# Fitting a helical minibinder to a DUF4259 protein

How can a small protein grip a surface that is partly acidic and partly oily? Carboxylates need partners that make up for the water they lose, while hydrocarbon side chains need a close fit. This site, on a DUF4259 domain-containing protein from Oxalobacteraceae, presents both. The target sequence shown may be a single domain of that protein.

Target: MRKPIILLALLFFSKLTWAGAWGANAFENDDALDWLSVCTKVQGSDAVSDALNAVLKSEFVEVDVGAAGIAAAEIVAAKRGQPSSELPEDARTCIARLHKVESLAARARTVVQKVMNPKTSELAAEWANNGSKAWQASLADLAKRLAR

Starting binder, 93 residues: VEYTEEDKEVLREAARLAEENPDRFEVLREYDRLVVQHLQALAGRGASPDDLKAKRKWFRPARKYFRRYLRHRDLGDEEKAAEYLREFLEYAR

All structures and outcomes here are computed predictions, and no binding has been measured.

At the outset, the binder's helix 2 lies along target Phe13, Leu16 and Trp18, while helix 3 faces target Asp30, Asp31, Asp34 and Glu62. Each candidate carries changes to the binder and is compared with the reference, the best design so far.

## K53Y

Problem: What happens when tyrosine replaces Lys53 in helix 3?

Solution: Predicted affinity increases. The lysine has no lasting contact, whereas the tyrosine rests against target Met1, Pro4 and Leu7, a nonpolar patch that plausibly suits a ring. The binder shifts, and its Arg56 gains a hydrogen bond to the target's Gly20 backbone. This candidate becomes the reference.

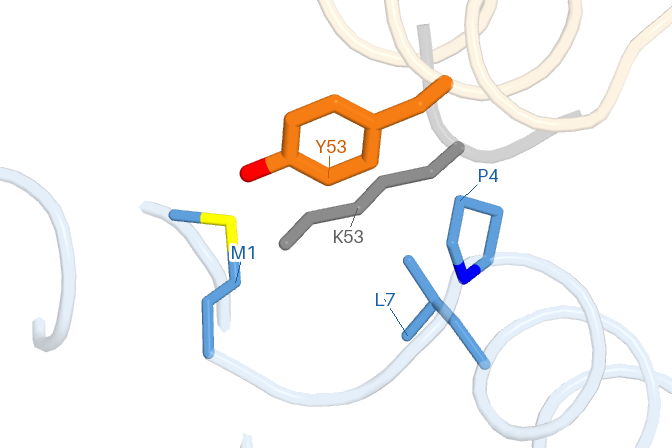
K53Y beside target Met1, Pro4 and Leu7, with the old side chain gray, the new one orange and target residues blue. In every panel, a dashed line is a polar contact in that particular model; a bond that most other predictions lack is treated as absent in the text.

## V36Q

Problem: How does glutamine fare in place of Val36 in helix 2?

Solution: Computed binding goes down, so the reference stays. Valine only grazes target Phe12 and Thr17. Glutamine meets target Leu16 and hydrogen-bonds to the backbone of Lys15 and Thr17, but binder Arg56 loses its bond to target Gly20. The new bonds may not repay the cost of stripping water from an amide.

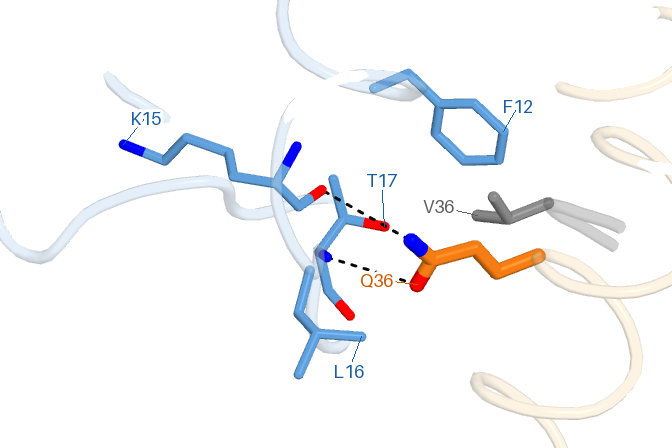
V36Q with target Phe12, Lys15, Leu16 and Thr17.

## R29Y, R60G, K64M

Problem: What follows from R29Y in helix 2 with R60G and K64M in helix 3?

Solution: Predicted affinity decreases sharply, and the candidate cannot be placed reliably. In the reference, binder Arg29 bonds to the target's Asn129 backbone, Arg60 pairs with target Asp31 and Asp34, and Lys64 with target Asp64. Lost charge and a helix loosened by glycine are both possible causes. None of the changes is kept.

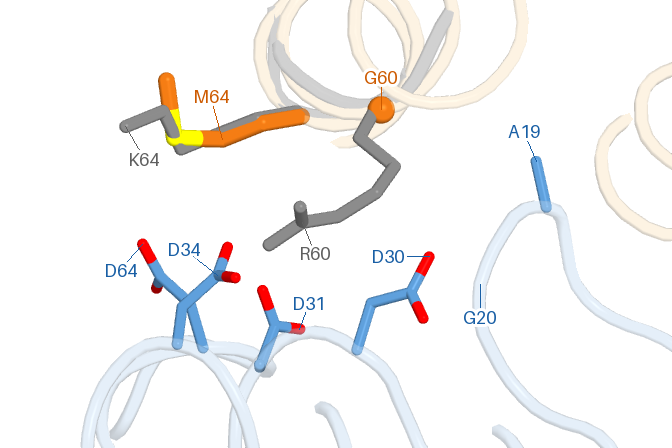
R60G and K64M laid onto the reference pose, near target Asp30, Asp31, Asp34 and Asp64.

## E13R, R60N, P61K

Problem: What do E13R in helix 1 and R60N and P61K in helix 3 do together?

Solution: Computed binding goes up, and all three carry forward. Binder Asn60 gives up arginine's salt bridges to hydrogen-bond with target Asp31 and sit against Gly20. Binder Lys61 just reaches target Asp34, while position 13 stays off the interface. Binder Tyr31 and Val35 settle onto target Ala19. Removing proline may steady the helix, though no single change can be credited.

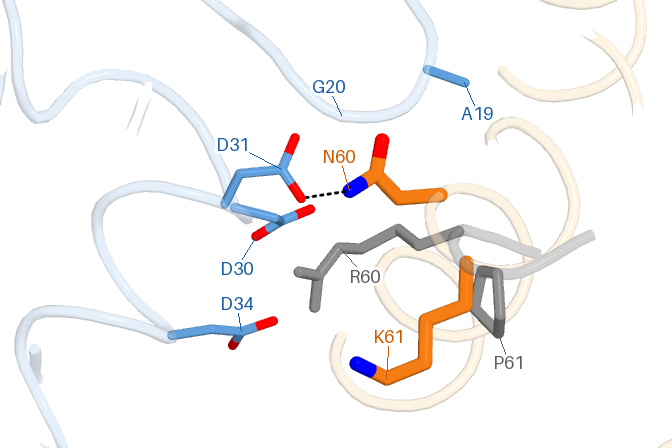
R60N and P61K with target Gly20, Asp30, Asp31 and Asp34.

## V36Q, D51E, N60R

Problem: What if Arg60 returns, joined by V36Q and by D51E in helix 3?

Solution: Predicted affinity is essentially unchanged, and the reference stands. Binder Arg60 forms salt bridges with target Asp30, Asp31 and Asp34, Gln36 bonds to target Thr17, and position 51 remains out of contact. However, the binder moves, and its Tyr31, Asp32 and Val35 leave target Ala19. Polar gains may balance lost packing.

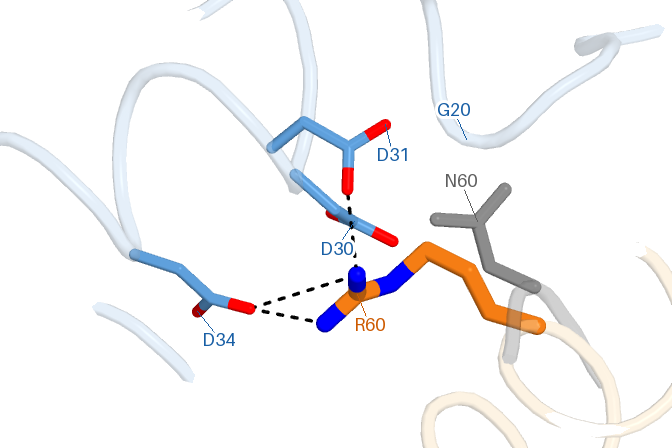
N60R with target Gly20, Asp30, Asp31 and Asp34.

## V36Q on the Asn60 reference

Problem: How does V36Q behave alone in this background?

Solution: Computed binding again goes down, and valine stays. Glutamine exchanges valine's contact with target Leu16 for hydrogen bonds to target Ser14 and Thr17, while binder Tyr31 and Val35 lose target Ala19. Both solo tests suggest that extra hydrogen bonds here are worth less than the fit valine allows.

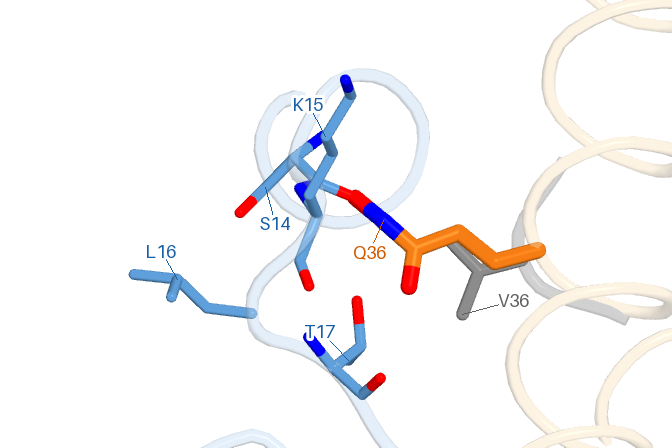
V36Q with target Ser14, Lys15, Leu16 and Thr17.

## V35A, L52M, R67H

Problem: What is the effect of V35A in helix 2 with L52M and R67H in helix 3?

Solution: There is a large decrease in predicted affinity, and the candidate is dropped. As the pose shifts, binder Ala35 scarcely reaches target Ala19, which valine covers, and position 52 moves from target Leu7 to Phe13. Binder His67, shorter and mostly neutral, lacks arginine's salt bridge to target Glu122. Lost packing and lost charge may both contribute.

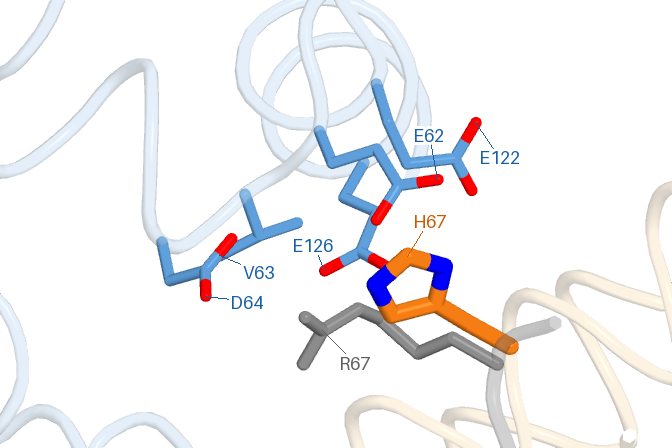
R67H with target Glu62, Val63 and Glu122.

## L28Q, D32L, R71E

Problem: Where do L28Q and D32L in helix 2 and R71E in helix 3 lead?

Solution: Computed binding goes down steeply, with no dependable pose, so the reference holds. There, binder Leu28 brushes target Glu126, Asp32 bonds to the target's Ala19 backbone, and Arg71 lies on target Phe60. Leucine's side chain cannot make that bond, and Glu71 may be repelled by target Glu62.

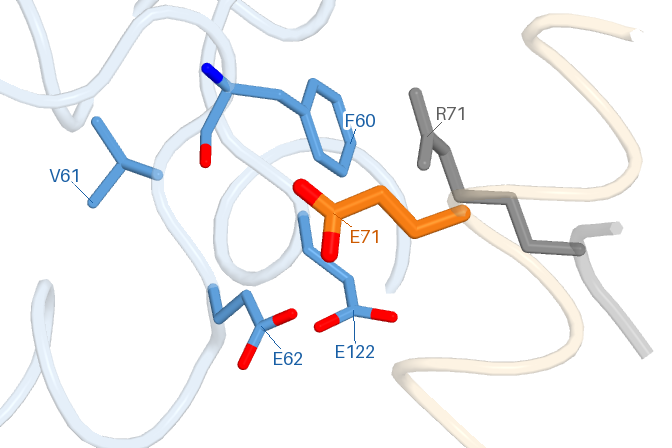
R71E laid onto the reference pose, near target Phe60, Glu62 and Glu122.

## R29K, R56M, R63N

Problem: What comes of replacing binder arginines with R29K, R56M and R63N?

Solution: Predicted affinity decreases, and the arginines stay. Binder Lys29 preserves the bond to the target's Asn129 backbone. Binder Met56 reaches target Leu7 but loses Trp22 and the Asp30 salt bridge, while binder Asn63 loses target Trp18 and Glu126. The pose also shifts. Arginine probably suits these helix 3 positions because it can both lie against a ring and pair with an acid.

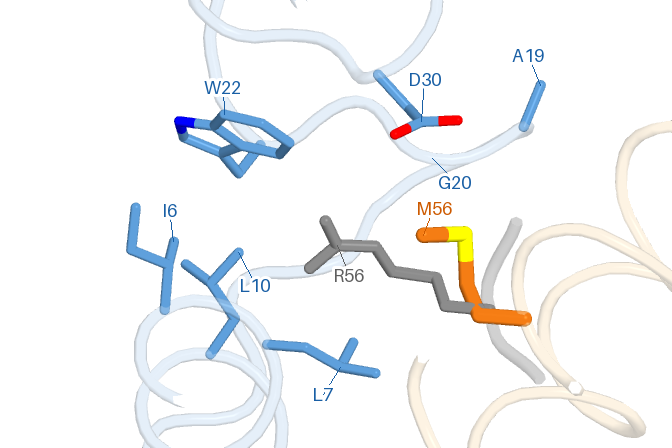
R56M with target Leu7, Trp22 and Asp30.

## A15V

Problem: What does valine do in place of Ala15 in helix 1?

Solution: Computed binding goes down, so alanine remains. Neither residue holds a contact with the target, yet binder Tyr31 loses target Ala19 and binder Lys57 loses target Asp30. The cause is unclear, although branched valine may disturb the binder's own helical packing.

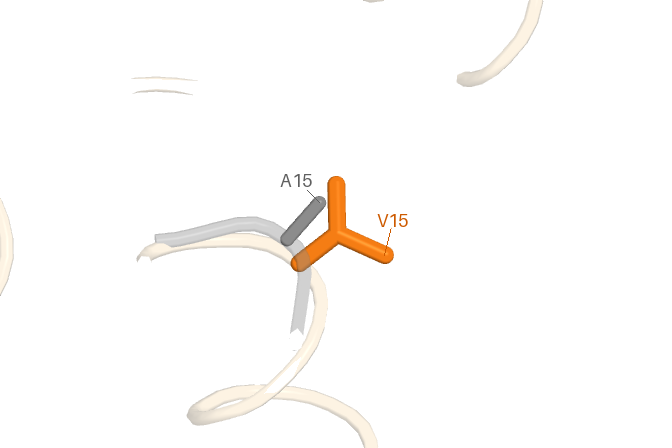
A15V, with no target residue close enough to be drawn.

## F25R, K57R, H72F

Problem: How does the binder respond to F25R in helix 2 with K57R and H72F in helix 3?

Solution: Predicted affinity increases, making this the reference. Phe25 covers target Ala125, Glu126 and Asn129, whereas Arg25 touches only Asn129. Binder Arg57 keeps lysine's salt bridge to target Asp34 but merely rests against Asp30, and position 72 stays clear of the target. These contacts do not explain the gain, though added positive charge may suit the acidic surface.

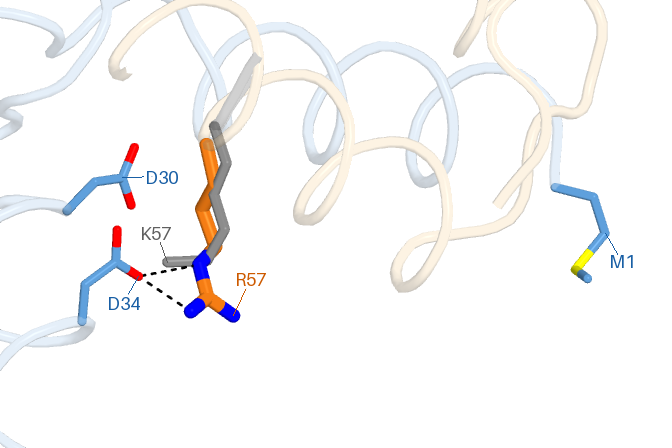
K57R with target Met1, Asp30 and Asp34.

## Q40L, R67S, Y91F

Problem: What results from Q40L in helix 2, R67S in helix 3 and Y91F in helix 4?

Solution: Computed binding goes down by a wide margin, and all three are discarded. The pose shifts, position 40 trades target Phe13 for Leu10, and position 91 remains out of contact. Binder Ser67 loses arginine's packing on target Val63 and its salt bridge to Glu122. This echoes the R67H candidate, though neither isolates position 67.

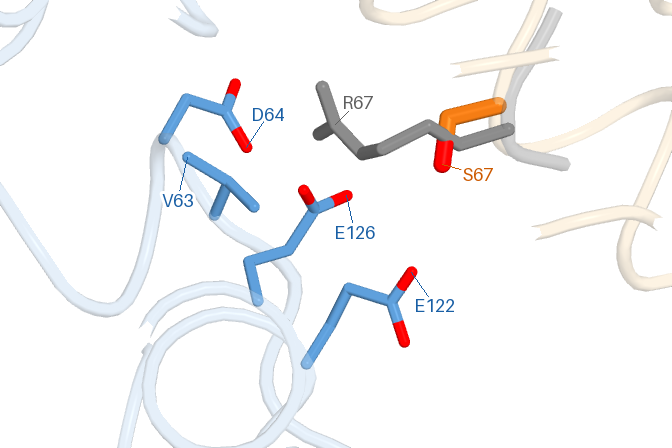
R67S with target Val63, Glu122 and Glu126.

## Q40W

Problem: How does tryptophan alone compare with binder Gln40?

Solution: Predicted affinity decreases, and glutamine is retained. Tryptophan keeps the contact with target Phe13 and adds Leu10, so the contacts leave the loss unexplained. The bulky ring may fit awkwardly despite its nonpolar neighbours.

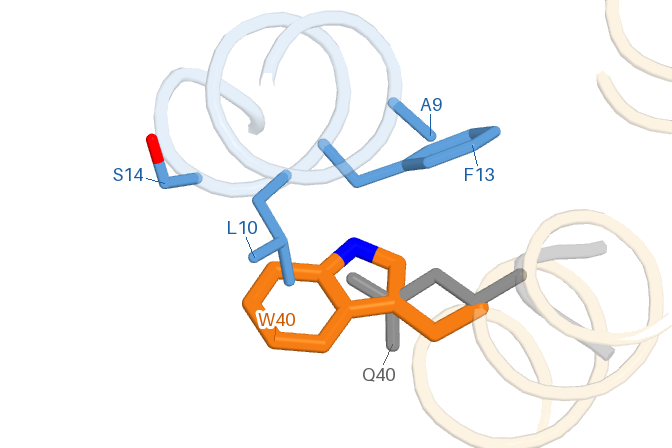
Q40W with target Leu10 and Phe13.

## Y3F, R25F, V36A

Problem: What if Phe25 returns, along with V36A and with Y3F in the binder's opening loop?

Solution: Computed binding goes down, leaving the reference in place. Binder Phe25 regains target Ala125 and Glu126, but Ala36 no longer reaches target Leu16, and position 3 makes no lasting contact either way. The loss could reflect missing valine packing, reduced positive charge or both.

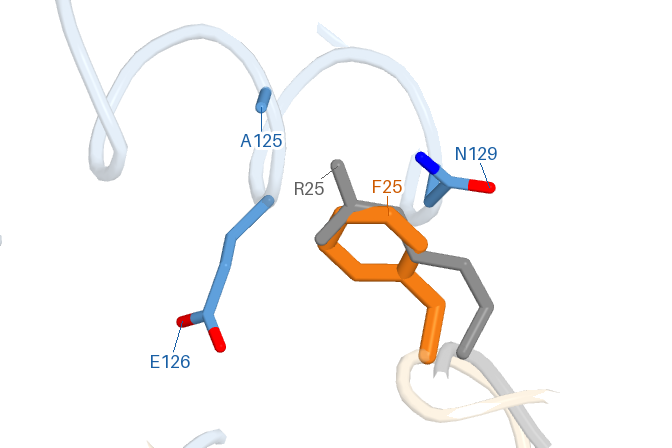
R25F with target Ala125, Glu126 and Asn129.

## L52I, Y53G, R68Y

Problem: How does helix 3 respond to L52I, Y53G and R68Y?

Solution: Predicted affinity decreases greatly, no trustworthy pose emerges, and the candidate is set aside. In the reference, binder Leu52 and Tyr53 now lie against target Phe13 and Phe12 respectively, and Arg68 pairs with target Glu62. Tyrosine cannot replace that charge, and isoleucine followed by glycine may weaken the helix.

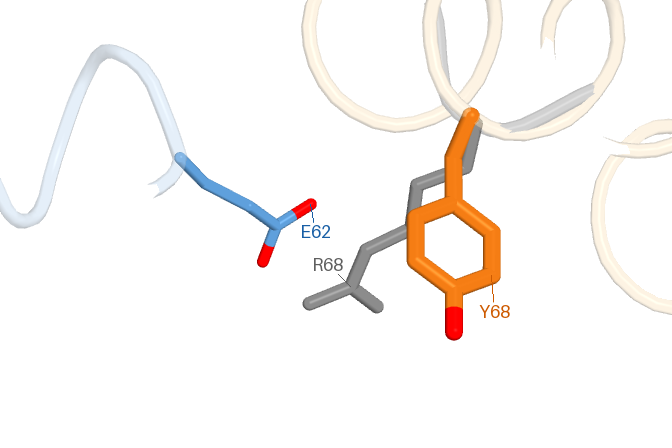
R68Y laid onto the reference pose, near target Glu62.

## R25S, A43L, R68M

Problem: What happens with R25S and A43L in helix 2 and R68M in helix 3?

Solution: Computed binding goes down heavily, so nothing carries forward. Binder Ser25 hydrogen-bonds to target Asn129, while Leu43 loses alanine's light touch on target Ala9 and Phe13. Binder Met68 meets target Glu62 without a salt bridge, and binder Asp32 comes close to the like-charged target Glu126. Poorer charge matching is a likely contributor.

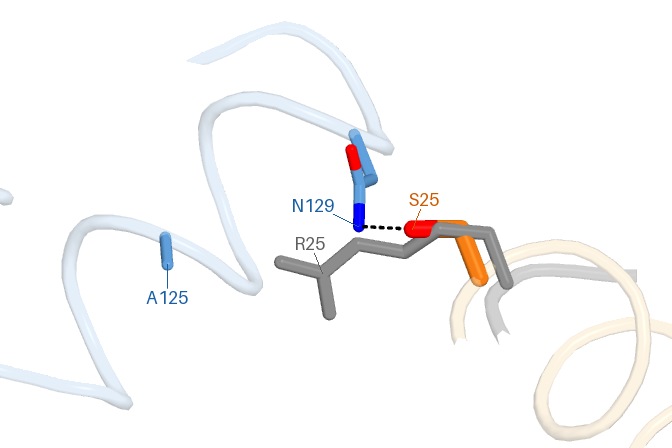
R25S with target Ala125 and Asn129.

## Q37R, L52A, Y53R

Problem: What do Q37R in helix 2 and L52A and Y53R in helix 3 produce?

Solution: Predicted affinity holds about level, and the reference is kept. Binder Ala52 still touches target Phe13, Arg53 loses tyrosine's contact with target Phe12, and position 37 stays off the interface. New packing of binder Gln40 on target Leu10 and binder Ala43 on target Ala9 may compensate. The ring at position 53 therefore seems dispensable in this combination.

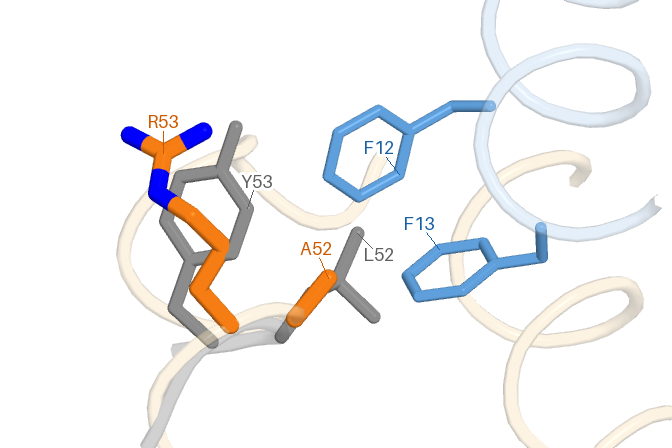
L52A and Y53R with target Phe12 and Phe13.

## What this target wants from a binder

The best design combines E13R, F25R, K53Y, K57R, R60N, P61K and H72F. Its computed binding is far above that of the start, and its interface is predicted with confidence.

Final binder: VEYTEEDKEVLRRAARLAEENPDRREVLREYDRLVVQHLQALAGRGASPDDLYAKRRWFNKARKYFRRYLRFRDLGDEEKAAEYLREFLEYAR

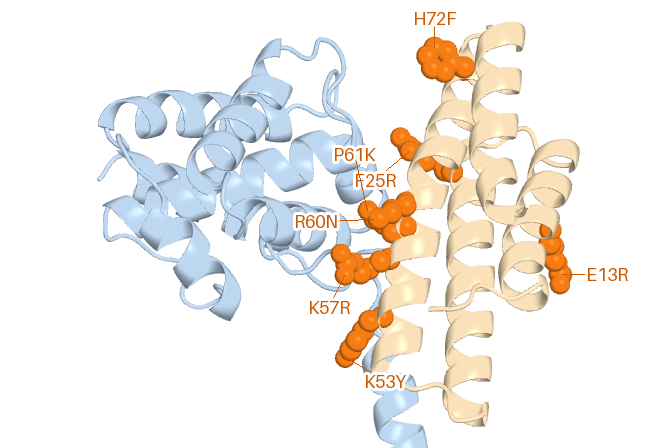
The final complex, with the target pale blue, the binder pale orange and side chains that differ from the start as orange spheres.

The predictions favor long, positive side chains along helix 3. Binder Arg56 pairs with target Asp30, Arg57 and Lys61 with Asp34, Arg63 with Glu126, Lys64 with Asp64, Arg67 with Glu122, and Arg68 with Glu62. Binder Arg56, Arg63 and Arg71 also lie against target Trp22, Trp18 and Phe60 respectively. Position 60 needs no charge, since asparagine can hydrogen-bond to target Asp31. Most of this evidence comes from grouped changes, so it supports the pattern more firmly than any one residue.

Elsewhere, the predictions favor a snug fit: binder Val35 on target Ala19, Val36 on Leu16, Tyr53 on Phe12, and Leu39, Gln40 and Leu52 around Phe13, with binder Asp32 bonding to the target's Ala19 backbone. They argue against glutamine at 36, tryptophan at 40, valine at 15, and combinations that put glycine into helix 3 or remove its salt bridges with nothing in return. Extra contacts alone do not ensure higher predicted affinity.